Minibinder design against a tail fiber assembly protein from Enterobacteriaceae

Target sequence: MAKYYSKETGGFYDDRLKEDYDKNGSWPSDTVHIPDDLYDELLSGYGNGKIIIANGDGYPMLSDPQPMSLEDRVSIAENTKSSLMNDVSIKISTLQDAVDMDIATDEEIEMLTKLKRYRVLLNRVDTSVDADISWPEMPV

Starting binder: SDDDDEDRDLAFALIEYKKNQFRQKIREARREGKLDSKTRAELFKELMRQLAQVIEEFGSEELAEEIMQFVRRFIRNAAAQ

In silico complex, binder last:
């Protein structure tokens, strides 16, 4: 069983699964063979916090992780904001249903108010800045 | 034993296969201009479901925890992409 690496995809491929890859048309054209000892070294280094990059010949090697780019930091912040907005909107919807059906407890009415305030603050978070973002705290 | 090492190697090969299929779907969605946060989240949920199936199939609690470390690491990096 031979291991391969693709610079194009950044992935490792095992020829035991070649038929499965071929059925999907997903075996890359730029694979290079990876000796078992090198594969084990790469896997171990990755597990210990290193990253895997391709050299100019398309072979994988271990490297130290790079600081995250501004673009990547913005993308993560945008995804975080979106996830938090979705989560709080679901909670608000449930509590709003209880209010609409006139079965909400005093505690549920208070929580609804807190969550609506939180959602307003969350929406105002600017994810496009190169600075530490101060996320509002989700009410409990 | 040597059988445990082969099971571990096969488990990681299957994990890599699922990761590669995920990478391909992300690239296809990006190429078609359809990669938004909802689509990315749905693809990510499908990946997690498939990885869980691989981990359950191999049955070893020790192997499952080892694989989960690599999966958590991949998830964190994929969220940055």
């Amino acid at each position: 069983m031979a291991k391969y690496y693709s610079k194009e995809t950044g992935g490792f491929y095992d020829d035991r699964l070649k038929e499965d890859y071929d059925k999907n048309g997903s075996w890359p054209s730029d694979t290079v063979h990876i000796p078992d000892d090198l594969y084990d070294e790469l896997l171990s280094g990755y597990g210990n916090g290193k990253i895997i990059i391709a050299n100019g010949d398309g072979y994988p090697m271990l490297s130290d992780p790079q600081p995250m780019s501004l673009e990547d930091r913005v993308s993560i912040a945008e995804n975080t904001k979106s996830s938090l907005m979705n989560d709080v909107s679901i909670k608000i919807s449930t509590l709003q249903d209880a209010v609409d059906m006139d079965i909400a407890t005093d505690e549920e009415i208070e929580m609804l108010t807190k969550l609506k305030r939180y959602r307003v603050l969350l929406n105002r978070v600017d994810t496009s800045v190169d600075a530490d973002i101060s996320w509002p705290e989700m009410p409990v | 034993s040597d059988d445990d090492d082969e099971d571990r190697d096969l488990a990681f090969a299957l994990i890599e296969y699922k990761k590669n299929q995920f990478r391909q779907k992300i690239r296809e969605a990006r190429r078609e201009g359809k990669l938004d946060s909802k689509t990315r989240a749905e693809l990510f949920k499908e990946l997690m479901r498939q990885l869980a199936q691989v981990i359950e199939e191999f049955g070893s609690e020790e192997l499952a925890e080892e694989i989960m470390q690599f999966v958590r690491r991949f998830i964190r990096n994929a969220a940055a992409q």

All structures and outcomes here are computed predictions, and none has been tested by experiment.

1. F12M/A13D/F70I changes the binder's helices 1 and 3. F12 rests on target L43, A13 on target D14, and F70 on target L43, Y46 and G47. The mutant comes out far behind the starting design in the prediction, with no reliable placement on the target. An aspartate facing target D14 may be repelled, though either lost ring could also matter.

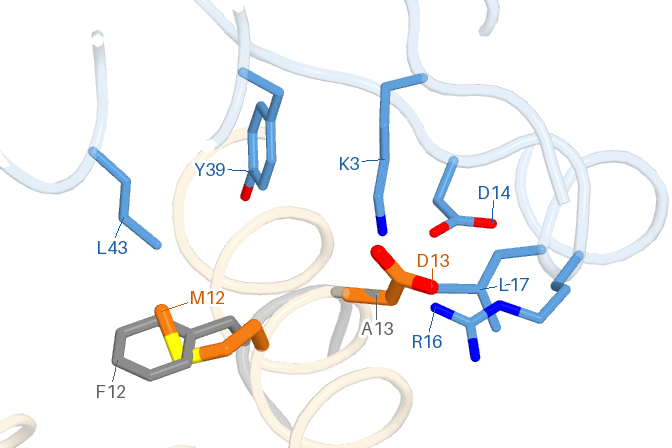
A13D and F12M laid onto the earlier pose near target D14 and L43, with old side chains gray, new ones orange and target residues blue. Only one of the repeated predictions is pictured each time, with dashes for its possible hydrogen bonds; the description keeps to bonds found in a majority of the models.

2. D9Y/N20Y replaces two polar residues in helix 1. D9 forms salt bridges with target K3 and R16, while N20 hydrogen-bonds to target Y21 and the backbone of target F12. This mutant also falls far behind, and its pose is uncertain. Bulky, neutral tyrosines probably cannot reproduce these pairings.

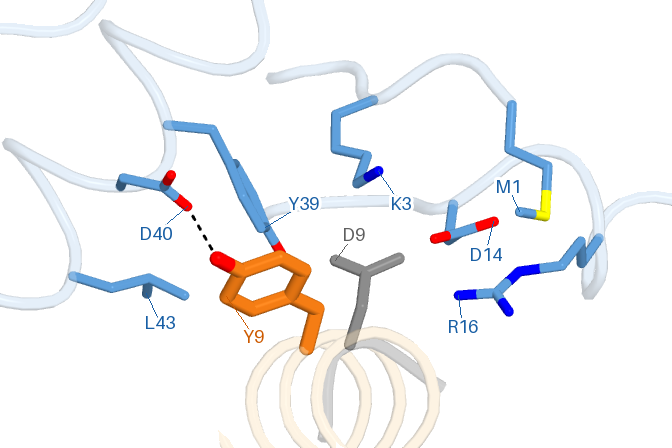
D9Y near target K3, D14 and R16.

3. Q69K/R73N alters helix 3, where Q69 has no lasting contact and R73 hydrogen-bonds to the backbone of target Y46, G49 and K50. The mutant comes out ahead in the prediction and becomes the running best. K69 meets target G47, and N73 keeps the bonds to Y46 and K50. Binder R23 gains a bond to the target G10 backbone, and the binder F74 backbone gains one to target Y46. The shorter asparagine may let the helix settle better, but neither swap is tested alone.

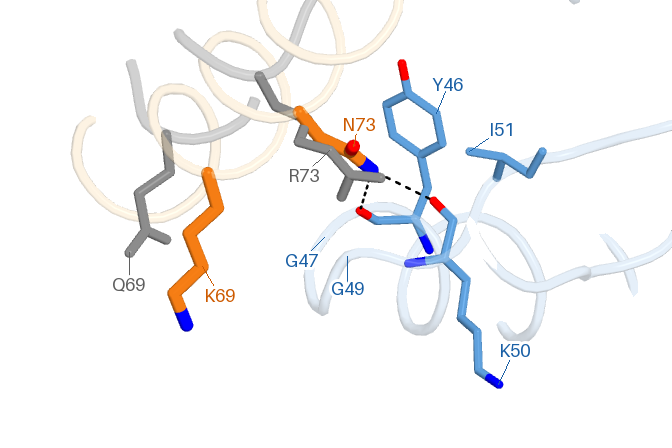
R73N and Q69K beside target Y46, G47, G49 and K50.

4. In F12H/L14A/F74E, the old F12 grazes target Y39 and L43, L14 leans on target L17, and F74 bonds through its backbone to target Y46. The prediction puts this mutant far behind the running best. H12 reaches L43 and E74 adds a bond to Y46, but A14 hardly meets L17 and binder N73 loses target G49 and K50. Giving up hydrophobic side chains probably costs more than the new bond returns.

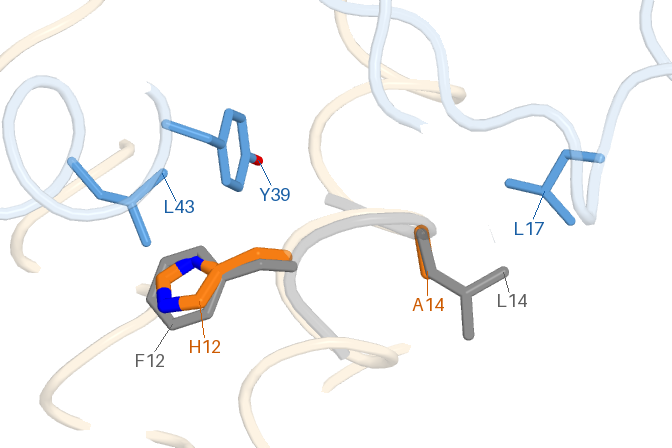
F12H and L14A near target L17, Y39 and L43.

5. F12Y/N73S changes the ring near target L43 and the asparagine bonded to the backbone of target Y46 and K50. The mutant lands far behind. The pose shifts, with Y12 against L43 and S73 touching Y46 without either bond. Serine may be too short to hold this backbone, although the added hydroxyl at 12 could contribute.

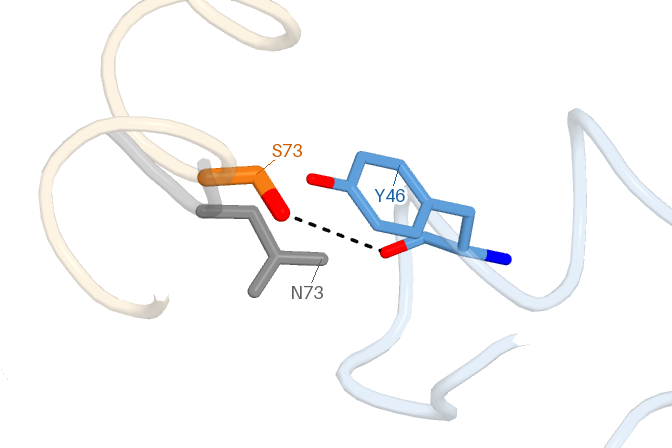
N73S beside target Y46, with the old binder laid onto the new pose.

6. L10F/K69V replaces residues lying against target R16 and G47, respectively. It comes out behind in the prediction. F10 retains R16 and adds target L17, while V69 still meets G47, so the contacts do not explain the setback.

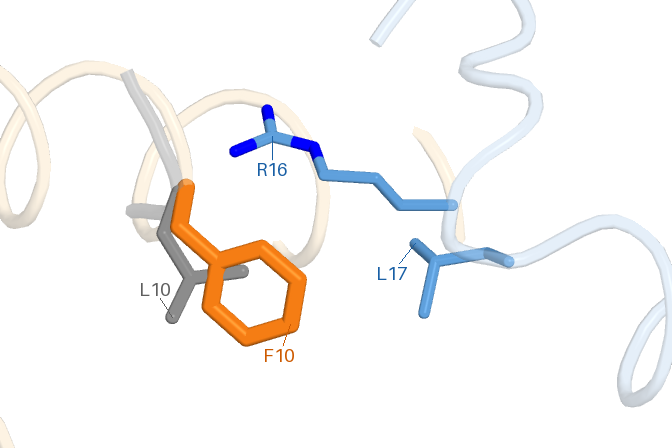
L10F next to target R16 and L17.

7. L10I/E16I/N73R changes contacts with target R16, target F12 and the target's Y46–K50 stretch, in that order. The mutant trails far behind. The pose moves, I10 only brushes R16, and I16 stays on target F12. The restored R73 bonds to Y46 but misses K50, and the bonds gained in mutant 3 disappear. This fits a preference for asparagine at 73, though the isoleucines may share the blame.

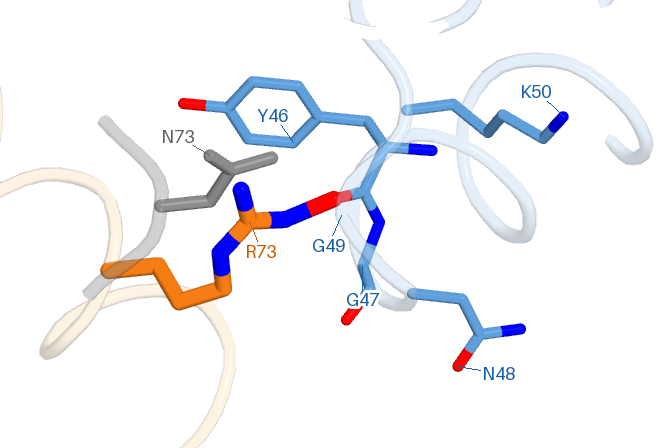
N73R near target Y46, G49 and K50.

8. E16M/F70G replaces the glutamate on target F12 and the ring spanning target L43, Y46 and G47. It comes out far behind. M16 preserves its contact, whereas G70 scarcely reaches Y46. Glycine likely leaves this hydrophobic patch uncovered and may weaken the helix.

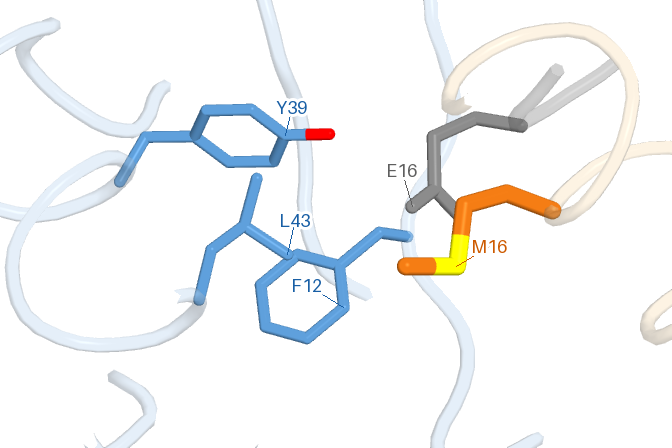
E16M among target F12, Y39 and L43.

9. E16I/F70S/F74Q changes those same positions plus F74, whose backbone bonds to target Y46. Again the prediction places the mutant far behind. In a shifted pose, I16 only skims target F12, Y21 and Y39, and neither S70 nor Q74 holds a contact. Polar replacements for both rings probably loosen helix 3 from the target.

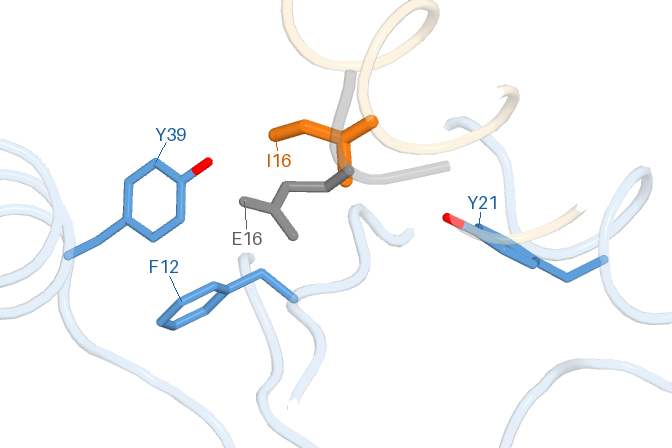
E16I near target F12, Y21 and Y39.

10. Q21E/F70V/N73Q alters Q21, which hydrogen-bonds to target N24 and S26, and the two helix 3 residues around target L43–K50. The mutant comes out level with the running best and is not kept. V70 still covers L43 and Y46, but E21 and Q73 lack their predecessors' hydrogen bonds, and binder D9 loses its salt bridges. New links may compensate, including binder R8 to target D40 and binder E16 to target Y39.

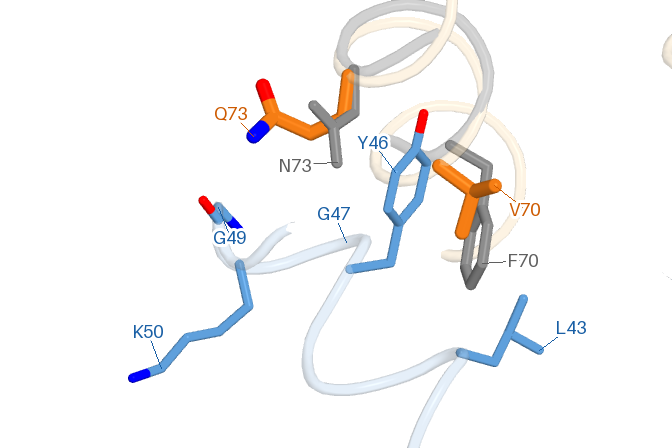
N73Q and F70V near target L43, Y46 and G47.

11. E16D/A41N/F70V touches all three helices. E16 lies on target F12, A41 in helix 2 has no regular partner, and F70 covers target L43, Y46 and G47. This mutant comes out ahead in the prediction and is the new running best. D16 keeps its contact and hydrogen-bonds to target Y39, V70 holds L43 and Y46, and N41 grazes target N79. Binder R8 pairs with target D40. The gain may come from adding these polar links while keeping the D9 and N73 bonds that mutant 10 loses, but no single swap can be credited.

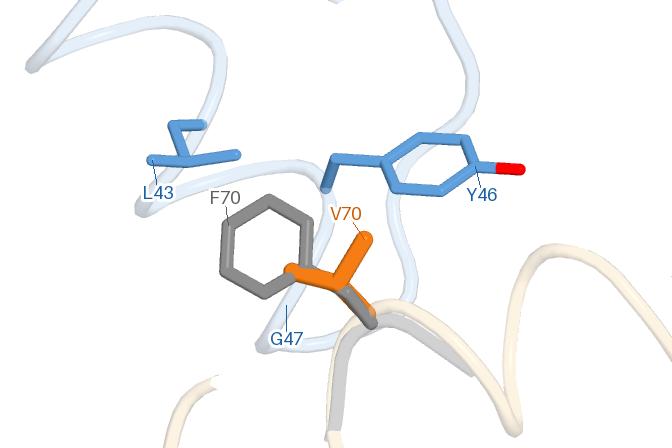
F70V beside target L43, Y46 and G47, with the old binder laid onto the new pose.

12. In S37N/N77Q/A80L, the old S37 stays clear of the target, N77 skims target Y46, I51 and P65, and A80 brushes target M68. The prediction is essentially unchanged, so the running best stays. Q77 and L80 sit more firmly on I51 and M68, respectively, suggesting that extra contact at this edge adds little.

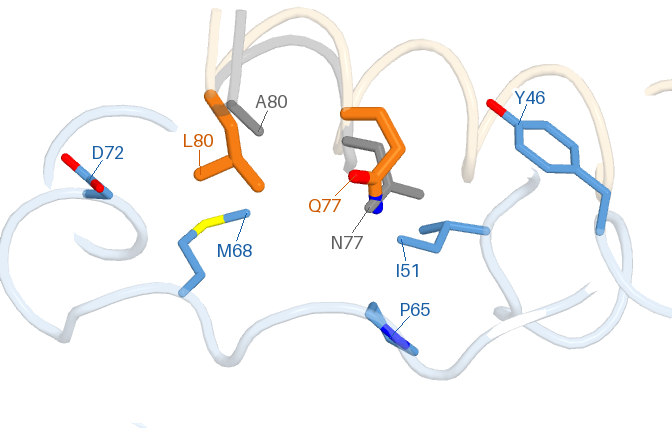
N77Q and A80L near target I51 and M68.

13. M48L/S60N/L63V changes M48 in helix 2, lightly touching target S83 and L84, along with loop residue S60 and helix 3 residue L63, both without target partners. The mutant comes out behind. L48 meets target T80 and N60 grazes target V140. Elsewhere, binder Q21 and R23 lose hydrogen bonds and V70 leaves target L43, so the cost may be indirect.

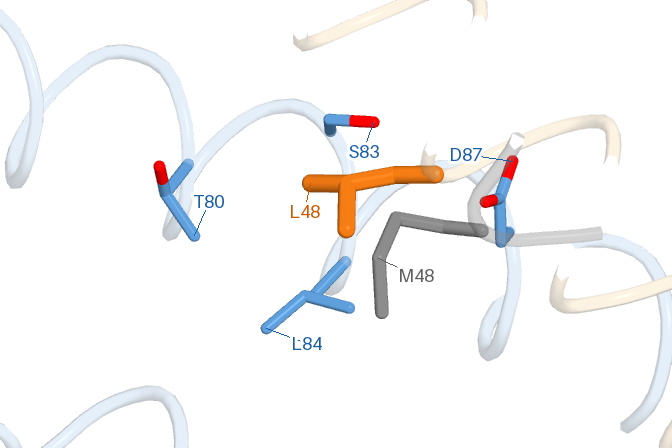
M48L near target T80, S83 and L84.

14. D7Q/L10E/F22V alters helix 1 residues of which only L10 reaches the target, faintly, at R16. The mutant finishes level and is set aside. E10 forms no salt bridge with R16, and Q7 and V22 make no steady contact. These positions seem to matter little.

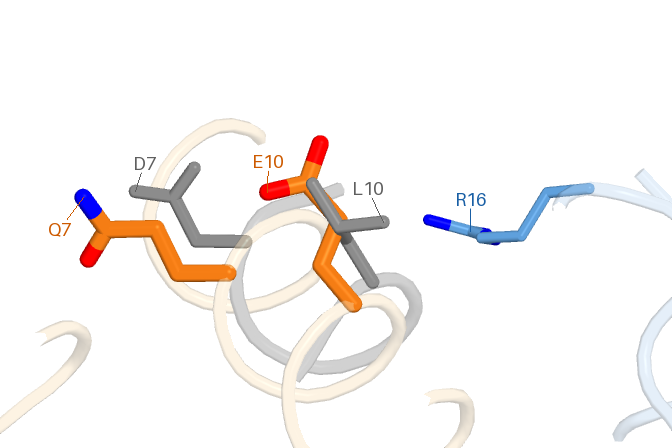
L10E and D7Q near target R16.

15. F12I/Q24E/F74W replaces F12 on target L43, Q24 just touching target S26, and F74 against target Y46. The prediction leaves it far behind. I12 meets target Y39 and L43, and E24 grazes target T9 and S26. W74 stays on Y46 but loses the backbone bond, while the binder's R8 salt bridge and K69 contact vanish. The larger ring may displace helix 3, though every mutant changing binder F12 also falls far behind.

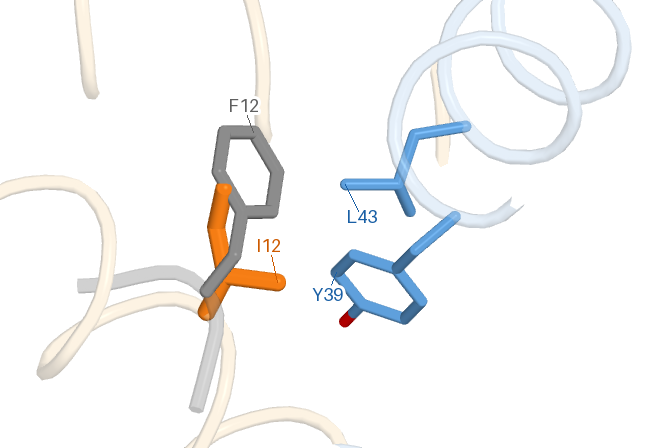
F12I beside target Y39 and L43.

16. I15V/E65R changes I15, which has no target partner, and E65, which sits near the like-charged target E137. The mutant comes out neither ahead nor behind and is not kept. R65 turns the repulsion into a salt bridge, perhaps too exposed to water to count for much.

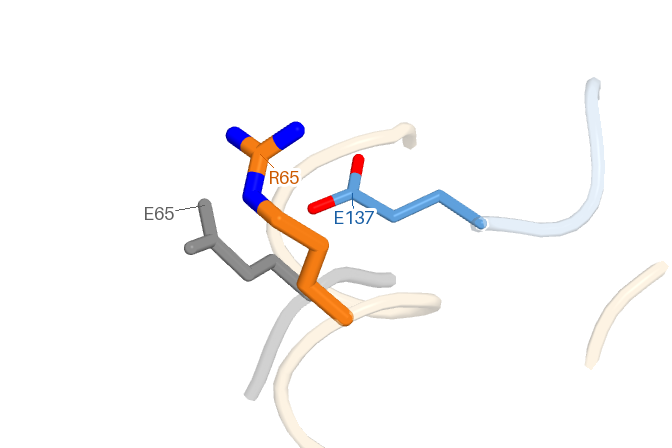
E65R beside target E137.

17. F22V/E28K/N77Q alters two helix 1 residues that lack target contacts, plus N77 at the fringe of target Y46, I51 and P65. It ties with the running best, which stays. Q77 again settles on I51, while V22 and K28 gain no partner, consistent with tolerant positions.

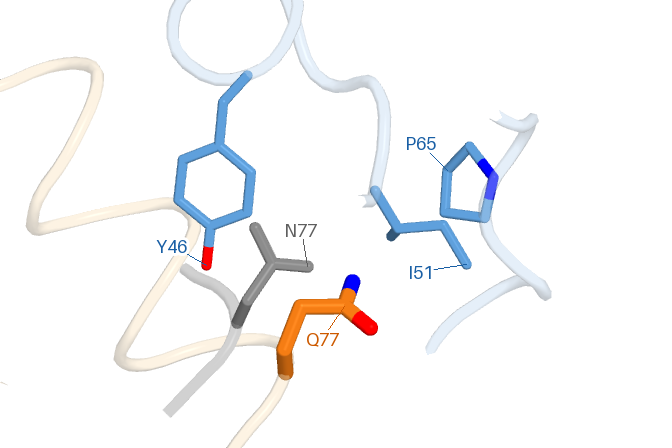
N77Q near target Y46, I51 and P65.

18. F22V/F44I/N77Q repeats two of those swaps and changes helix 2 residue F44, which brushes target N79 and T80. This mutant too comes out level and is not carried forward. I44 loses those faint contacts and Q77 meets target I51, so the ring at 44 appears dispensable.

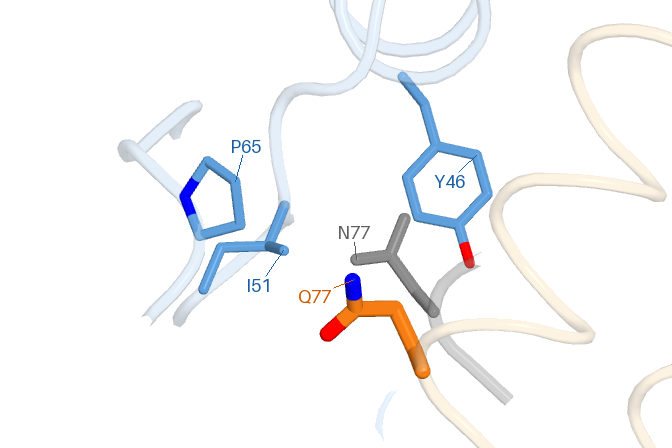
N77Q alongside target Y46, I51 and P65.

The overall best is mutant 11, which carries E16D/A41N/Q69K/F70V/R73N. It comes out far ahead of the starting design in the prediction, with a confidently modelled interface.

Final binder: SDDDDEDRDLAFALIDYKKNQFRQKIREARREGKLDSKTRNELFKELMRQLAQVIEEFGSEELAEEIMKVVRNFIRNAAAQ

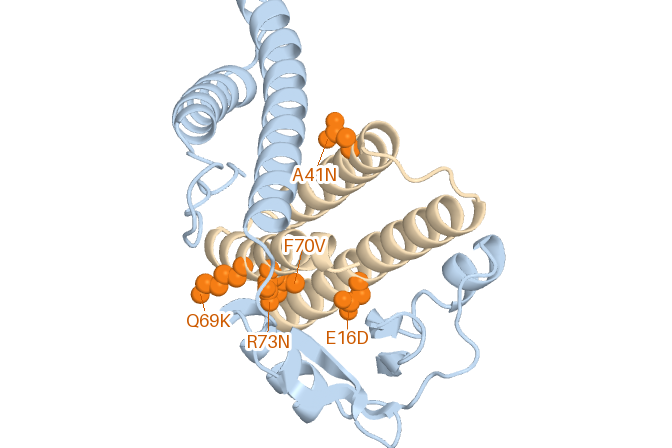
The final complex, with the target pale blue, the binder pale orange and side chains that differ from the start as orange spheres.

The predictions favor a binder that holds this target through helices 1 and 3, though combined swaps leave individual preferences tentative. On helix 1, they favor complementary charges, with R8 facing target D40 and D9 facing target K3 and R16. They also favor phenylalanine at 12 against target L43, a small residue at 13 beside target D14, leucine at 14 on target L17, and a short acid at 16 bonding to target Y39. Binder N20 supplies hydrogen bonds around target F12 and Y21, as does the never-varied Y17 to target N24.

On helix 3, the favored set is lysine at 69 by target G47, valine or phenylalanine at 70 over target L43 and Y46, asparagine at 73 for the backbone of target Y46 and K50, and phenylalanine at 74 against target Y46. Changes at 22, 65, 77 and 80 make little predicted difference. The predictions argue against replacing binder F12 or F74, and against an acid at 13, tyrosines at 9 and 20, hydrophobic residues at 16, glycine or serine at 70, and serine at 73.